Researcher: This zinc-finger domain-containing protein from a Gammaproteobacteria bacterium mixes greasy side chains with many positive charges. How does a nanobody cover the former while accommodating the latter?

Target: MIKRQNLKILKNHETSISCDGDSVSGRHPKIFLTLKDGSAECYYCGKLFVTEDTHEKYLNKARKNFKKNKKNV

Starting nanobody: QVQLVESGGGLVQAGGSLRLSCAASGSISSFNDMGWYRQAPGKQRELVAVILLFGTIEYADSVEGRSTISSDNAKNTVYLQLSSLKPEDTAVYYCNALKRRGILSDDYEDYWGQGTQVTVSS

This is the structural model for those sequences.
Amino acid sequence: MIKRQNLKILKNHETSISCDGDSVSGRHPKIFLTLKDGSAECYYCGKLFVTEDTHEKYLNKARKNFKKNKKNV
Amino acid sequence: QVQLVESGGGLVQAGGSLRLSCAASGSISSFNDMGWYRQAPGKQRELVAVILLFGTIEYADSVEGRSTISSDNAKNTVYLQLSSLKPEDTAVYYCNALKRRGILSDDYEDYWGQGTQVTVSS
């Protein structure tokens, strides 16, 4: 089962975010994260924060990788 | 060095089901993408199913509706449930994991298991 609670998509202009967990993964002390290259990961709960653009760019890279692996024979 | 070991392959009659497992020697939460490819004799290796870093799942059209990919991070294992199997599904199934240096980096490591044979008889 894929755990979607480990991801939050942010607006493109966001450069920082706070995290204190959630009801599923448990609460932790609130920390503040600075996005680097459009993403950040919480050290307590592993929640990943990503901007809309970075999310889309990742999907595009992943789809290209699928085509590359199809031709690796 | 992470190793991937597939299991659960075998001989099954058409219409049957199999569950493939891919056990990793390290934490699967460290990978960006993890999934399954297959290669039939004389054909190119093709995607079957993949779980992306953000939890998005992609299936090949040929198995959509007949396969389910899942993971158990505590056991460092990714599963592929195949159902309504057809002779065309006969192939070696490979587990694949990809780790990028950065989230959008072109610099990545690509890990493959040795494969598990699935043979579907009519």
């Amino acid at each position: 089962m894929i755990k979607r609670q480990n991801l939050k998509i942010l607006k493109n202009h966001e450069t920082s975010i706070s995290c204190d967990g959630d009801s599923v993964s448990g609460r932790h002390p609130k920390i503040f994260l600075t996005l680097k290259d459009g993403s950040a990961e919480c050290y307590y709960c592993g929640k990943l924060f990503v901007t809309e653009d970075t999310h889309e760019k990742y999907l595009n890279k992943a789809r290209k990788n699928f085509k590359k692996n199809k031709k690796n024979v | 060095q992470v190793q991937l070991v597939e299991s659960g392959g075998g001989l099954v009659q058409a219409g049957g089901s199999l569950r493939l497992s891919c056990a990793a020697s390290g934490s699967i939460s460290s990978f960006n993408d993890m999934g399954w490819y297959r290669q039939a004799p004389g054909k190119q290796r093709e995607l079957v199913a993949v779980i992306l870093l953000f939890g998005t799942i992609e299936y090949a059209d040929s198995v959509e509706g007949r396969s389910t990919i899942s993971s158990d991070n505590a056991k460092n294992t990714v599963y592929l449930q195949l159902s309504s199997l057809k002779p065309e599904d006969t192939a070696v199934y490979y587990c694949n994991a990809l780790k990028r240096r950065g989230i959008l980096s072109d610099d990545y490591e690509d890990y493959w298991g040795q494969g598990t044979q699935v043979t579907v008889s009519s």

Modeller: Every structure and binding effect here is a computational judgement from a modelled interface, not a measurement. Numbering is sequential along each chain, not by an antibody scheme. Initially, the binder's CDR2 and CDR3 loops flank target Y58, while its L47 and V50 cover target F66.

Researcher: With S29V/Y59R in the binder, would the complex be more or less stable?

Modeller: More stable, by prediction, so this becomes the baseline. In CDR1, S29 has no lasting contact, whereas V29 forms a backbone hydrogen bond with target M1. Position 59 in CDR2 stays unengaged. Neither replacement can be credited separately.

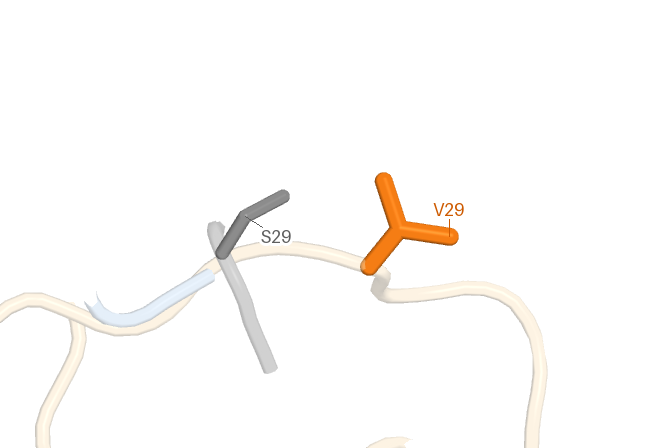
S29V, with no target residue near enough to draw; close-ups show old side chains gray, new ones orange and target residues blue. Only one of the repeated predictions is pictured each time, with dashes for its possible hydrogen bonds; only those that persist from model to model count as bonds in the text.

Researcher: If we introduce F54Q, should we expect improvement?

Modeller: No, expect a decline. In CDR2, F54 nestles against target L7, L48, V50, H55 and Y58; glutamine reaches only L7 and I9. The polar amide probably covers this largely hydrophobic patch less well.

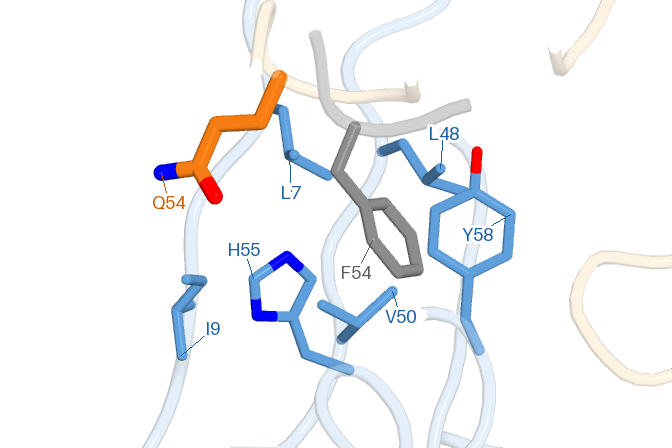
F54Q beside target L7, I9, L48, V50, H55 and Y58.

Researcher: What happens to binding with S30N/N32D/R100Y?

Modeller: It is predicted to improve, giving a new baseline with a shifted pose. In CDR1, N30 meets target M1 and R4, where serine only grazed M1. Position 32 trades a glancing touch of target Y58 for a salt bridge to R4 and a backbone hydrogen bond to K3. Binder F31 now engages target I2, and CDR3 position 100 moves from target K61 to Y58. Better charge matching plausibly helps, though the contributions are entangled.

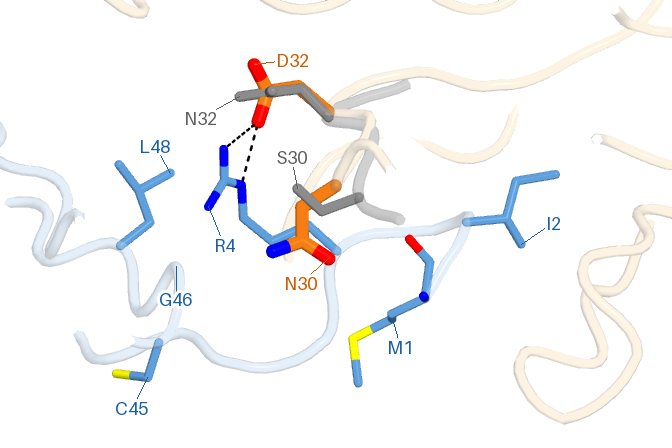
S30N/N32D near target M1, I2 and R4.

Researcher: Does T56N/E58D disrupt association?

Modeller: Yes, severely, in the prediction: no reliable arrangement emerges. In the baseline's CDR2, T56 rests on target L59 and E58 pairs with target R63. Aspartate keeps the charge but may fall short, and asparagine lacks threonine's methyl group. Either could matter.

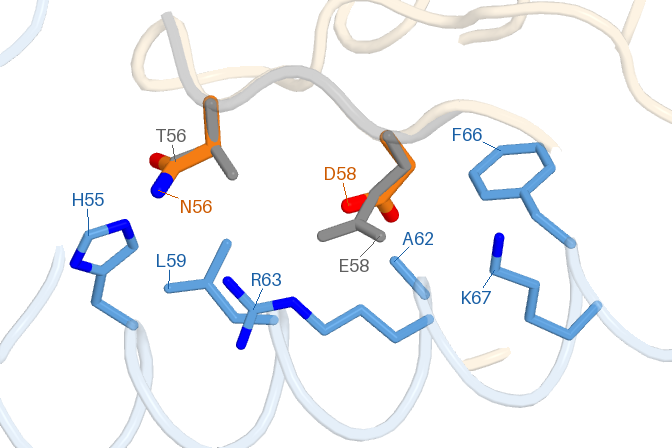
T56N/E58D laid onto the earlier pose, near target L59 and R63.

Researcher: Would D33R/F54L make the complex more or less stable?

Modeller: Much less stable, as modelled. Binder D33 hydrogen-bonds to target Y58, whereas arginine lies against N69. Position 54 leaves target L7, K8, I9 and H55 for L59. Reversing a charge beside this basic target may dislodge the loops, although the leucine could contribute.

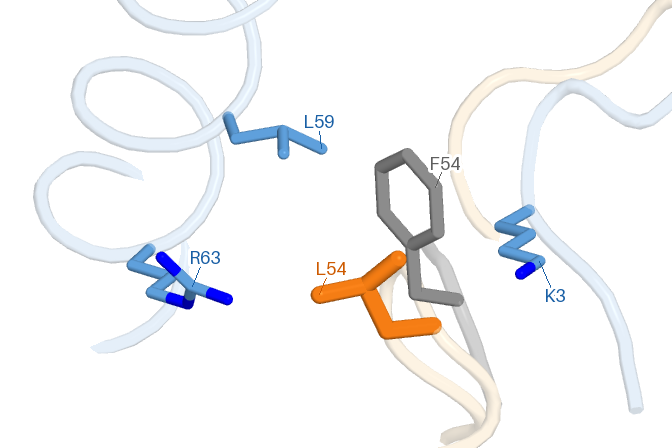
F54L with target K3, L59 and R63.

Researcher: Should we expect N30S/D32N/R59Y to improve the binder?

Modeller: No, expect a steep decline. These reversions leave binder S30 skimming target R4 and remove the salt bridge from position 32; position 59 still makes no stable contact. The pose shifts, and binder F31 releases target I2. Binder Y100 remains, so it apparently cannot sustain that arrangement alone.

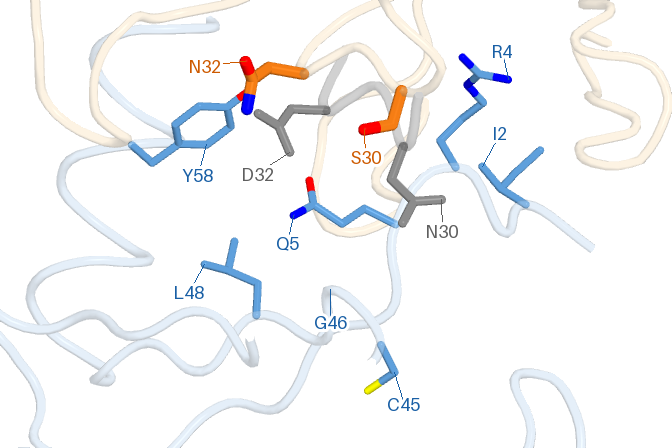
N30S/D32N near target I2, R4 and Y58.

Researcher: What happens with F54L/I103M?

Modeller: Predicted binding gets weaker. Binder L54 keeps target L7, I9 and H55 but loses K8. In CDR3, methionine keeps target L48, T54 and Y58 but loses isoleucine's contacts with S39 and V50. Both replacements are hydrophobic, which suggests shape matters too.

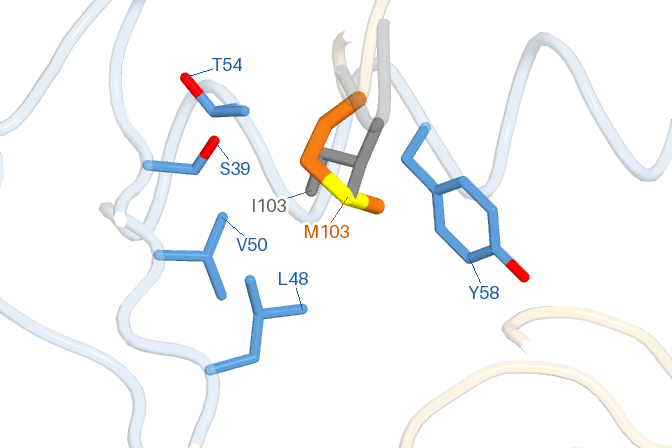
I103M among target S39, L48, V50, T54 and Y58.

Researcher: Does N30Y/D32A/V50F disrupt association?

Modeller: Yes, the models show it weakening. Binder Y30 gives up target M1 and R4 and just brushes Q5, while A32 loses both the salt bridge and the backbone bond. Binder F50 touches target F66, as valine does. The pose shifts, and new framework contacts apparently fail to compensate for the loosened CDR1.

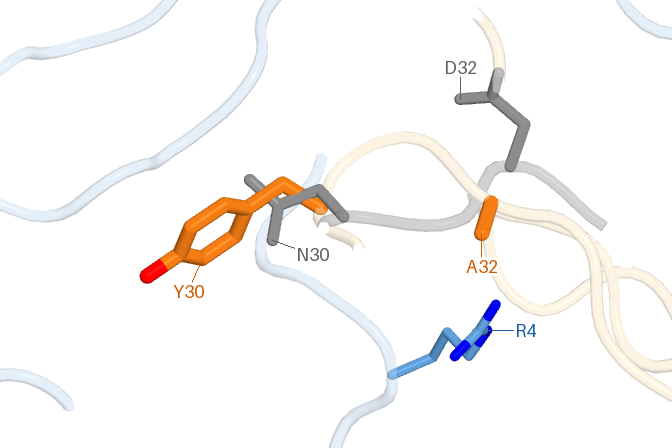
N30Y/D32A with target R4.

Researcher: Would Y100F leave the complex more or less stable?

Modeller: Less stable, computationally. Either ring lies against target Y58, and no hydrogen bond from the deleted hydroxyl is evident, so the direct contacts don't explain it. Elsewhere, binder D33 loses its packing against Y58, and T56 loses target L59, hinting at an indirect effect.

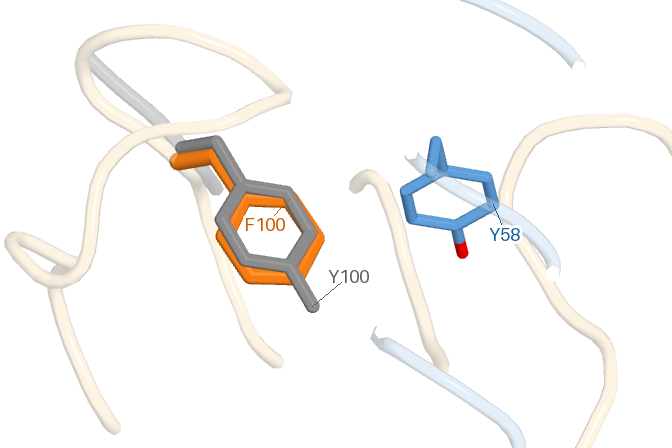
Y100F beside target Y58.

Researcher: Should we expect improvement from F31M/D32N/L52F?

Modeller: No, a decline is expected. Binder M31 still touches target I2, but its backbone bonds to K3 instead of I2 and R4. Neutral N32 swaps the R4 salt bridge for a hydrogen bond to target Q5. In CDR2, the bulkier F52 keeps target A62 and F66, gains R63 and loses Y58. The pose shifts, perhaps because the backbone pairing slips out of register.

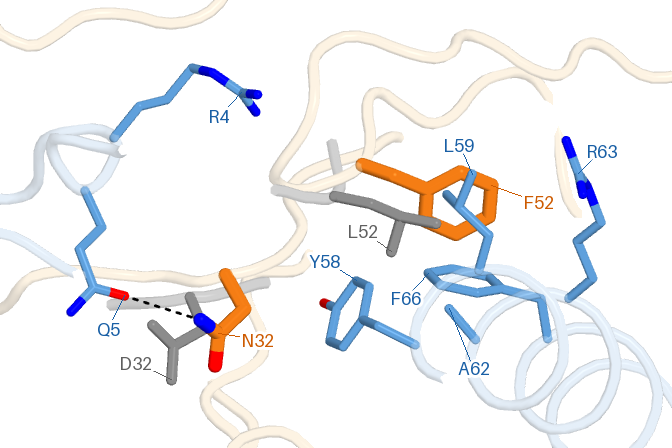
D32N/L52F near target R4, Q5, Y58, A62, R63 and F66.

Researcher: What happens to binding with N30Y/F54L/L104A?

Modeller: It weakens in the prediction. Binder Y30 spreads from target R4 onto I2, C45 and G46, leaving M1. However, binder L54 retains only target L7, and in CDR3, A104 keeps target K57 while losing T54, Y58 and a backbone bond to K61. The smaller side chains may sacrifice more than tyrosine adds.

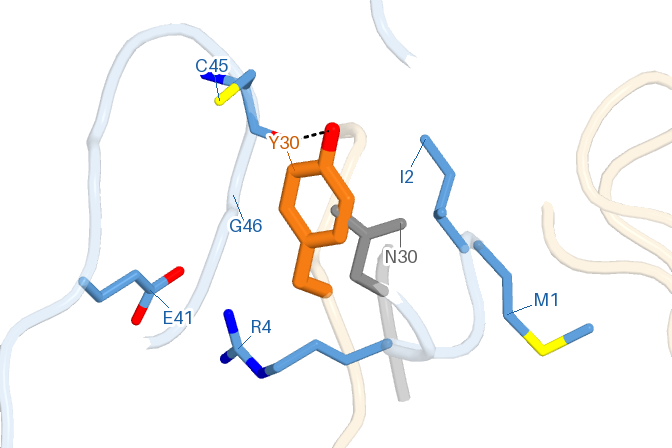
N30Y near target M1, I2, R4, C45 and G46.

Researcher: Does E109I disrupt association?

Modeller: No, association is predicted to strengthen, and this becomes the baseline. Neither side chain at this CDR3 position holds a target contact. Framework N76 newly touches target I2, but the contacts offer no clear explanation.

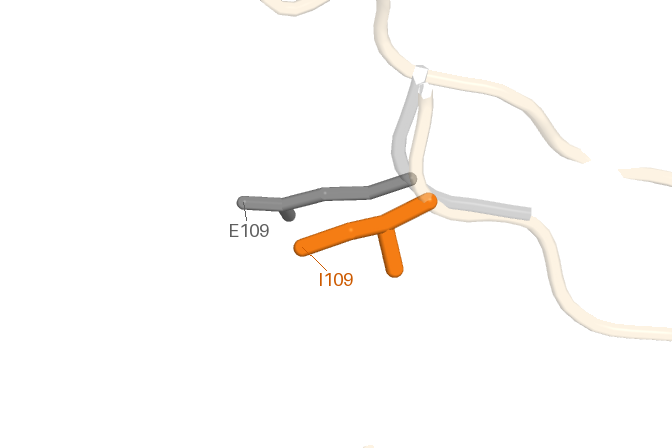
E109I, with no target residue close enough to draw.

Researcher: On this baseline, would F54Q make the complex more or less stable?

Modeller: Less stable, the prediction says. Phenylalanine spans target L7, K8, I9, V50 and H55, while glutamine keeps only L7. Binder I103 also loses target V50 and T54, so the ring may support neighbouring packing in this setting.

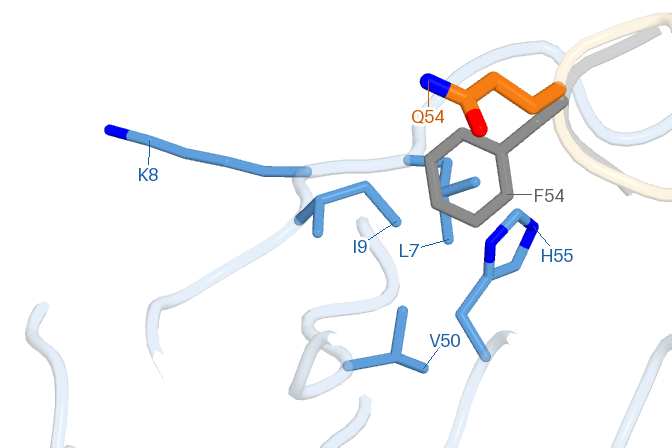
F54Q beside target L7, K8, I9, V50 and H55.

Researcher: If we introduce D33Y, should we expect improvement?

Modeller: No, expect a large decline, with no dependable pose. Binder D33 both touches and hydrogen-bonds to target Y58. Given the arginine variant too, I infer that this position suits a compact acidic group and tolerates bulk poorly.

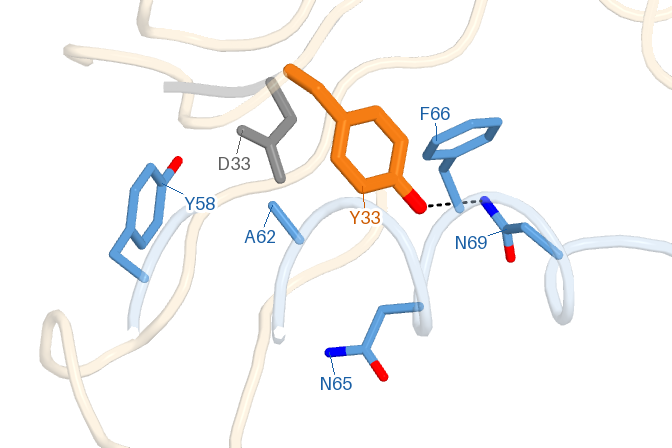
D33Y near target Y58, A62, N65, F66 and N69.

Researcher: What happens with M34V/F54Q/L98I?

Modeller: Predicted binding improves, making this the baseline. In CDR1, V34 keeps methionine's contact with target K3 but drops I2, and binder V29, N30 and F31 gain hydrogen bonds to the backbone of target M1. Binder Q54 holds target L7, I9 and H55, losing K8 and V50. Position 98 in CDR3 stays out of contact. Since F54Q alone scores worse, its companions probably compensate for it or change what fits there.

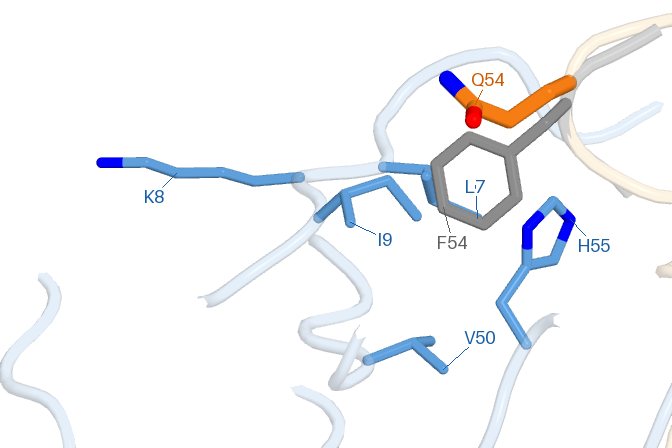
F54Q with target L7, K8, I9, V50 and H55.

Researcher: Does N30S/Q54F disrupt association?

Modeller: Yes, it is modelled as weaker. Binder F54 regains target K8 and V50. Binder S30 keeps target R4 but loses asparagine's hydrogen bond to M1, and the backbone bonds from binder V29 and F31 to M1 vanish too. That loss may outweigh the ring's packing, so this doesn't establish glutamine as preferable.

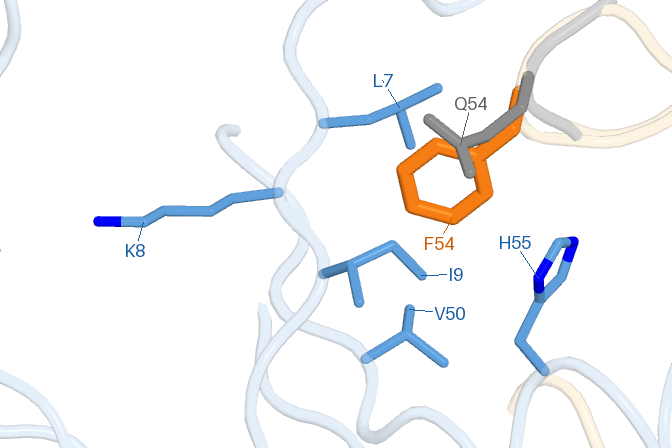
Q54F beside target L7, K8, I9, V50 and H55.

Researcher: Which design comes out best overall?

Modeller: The one carrying S29V/S30N/N32D/M34V/F54Q/Y59R/L98I/R100Y/E109I. It is predicted to bind far better than the start, with a confidently modelled interface.

Final nanobody: QVQLVESGGGLVQAGGSLRLSCAASGSIVNFDDVGWYRQAPGKQRELVAVILLQGTIERADSVEGRSTISSDNAKNTVYLQLSSLKPEDTAVYYCNAIKYRGILSDDYIDYWGQGTQVTVSS

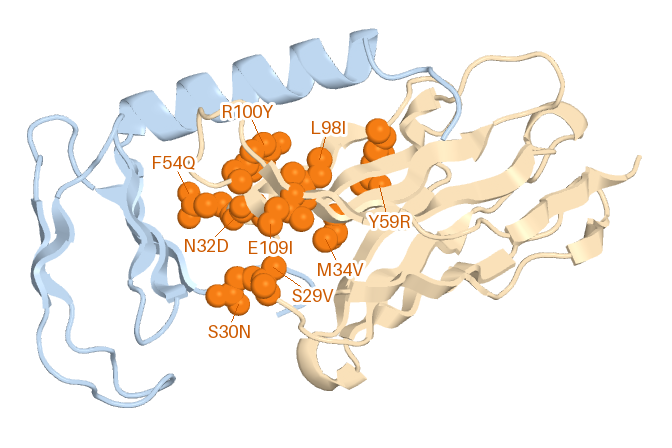
The final complex, with target pale blue, binder pale orange and side chains differing from the start as orange spheres.

Researcher: What does this target want from a binder?

Modeller: The predictions favor a CDR1 that pairs with the backbone of target M1 through R4, with binder N30 hydrogen-bonding, F31 covering I2 and acidic D32 meeting R4. Around target Y58, they favor compact, acidic D33 and the binder's branched hydrophobic L52, L53, I103 and L104. Binder L47 and V50 cover target F66, while binder E58 and D106 balance target R63 and K61.

Position 54 depends on context: phenylalanine beats glutamine as a lone swap, yet glutamine works alongside V34 and I98. Tyrosine at 100 and isoleucine at 109 are favored for reasons the contacts leave unclear.

The predictions argue most directly against tyrosine at 33. From combined replacements, they also caution against arginine there, neutralizing D32, shortening E58, and trimming or reshaping I103 and L104.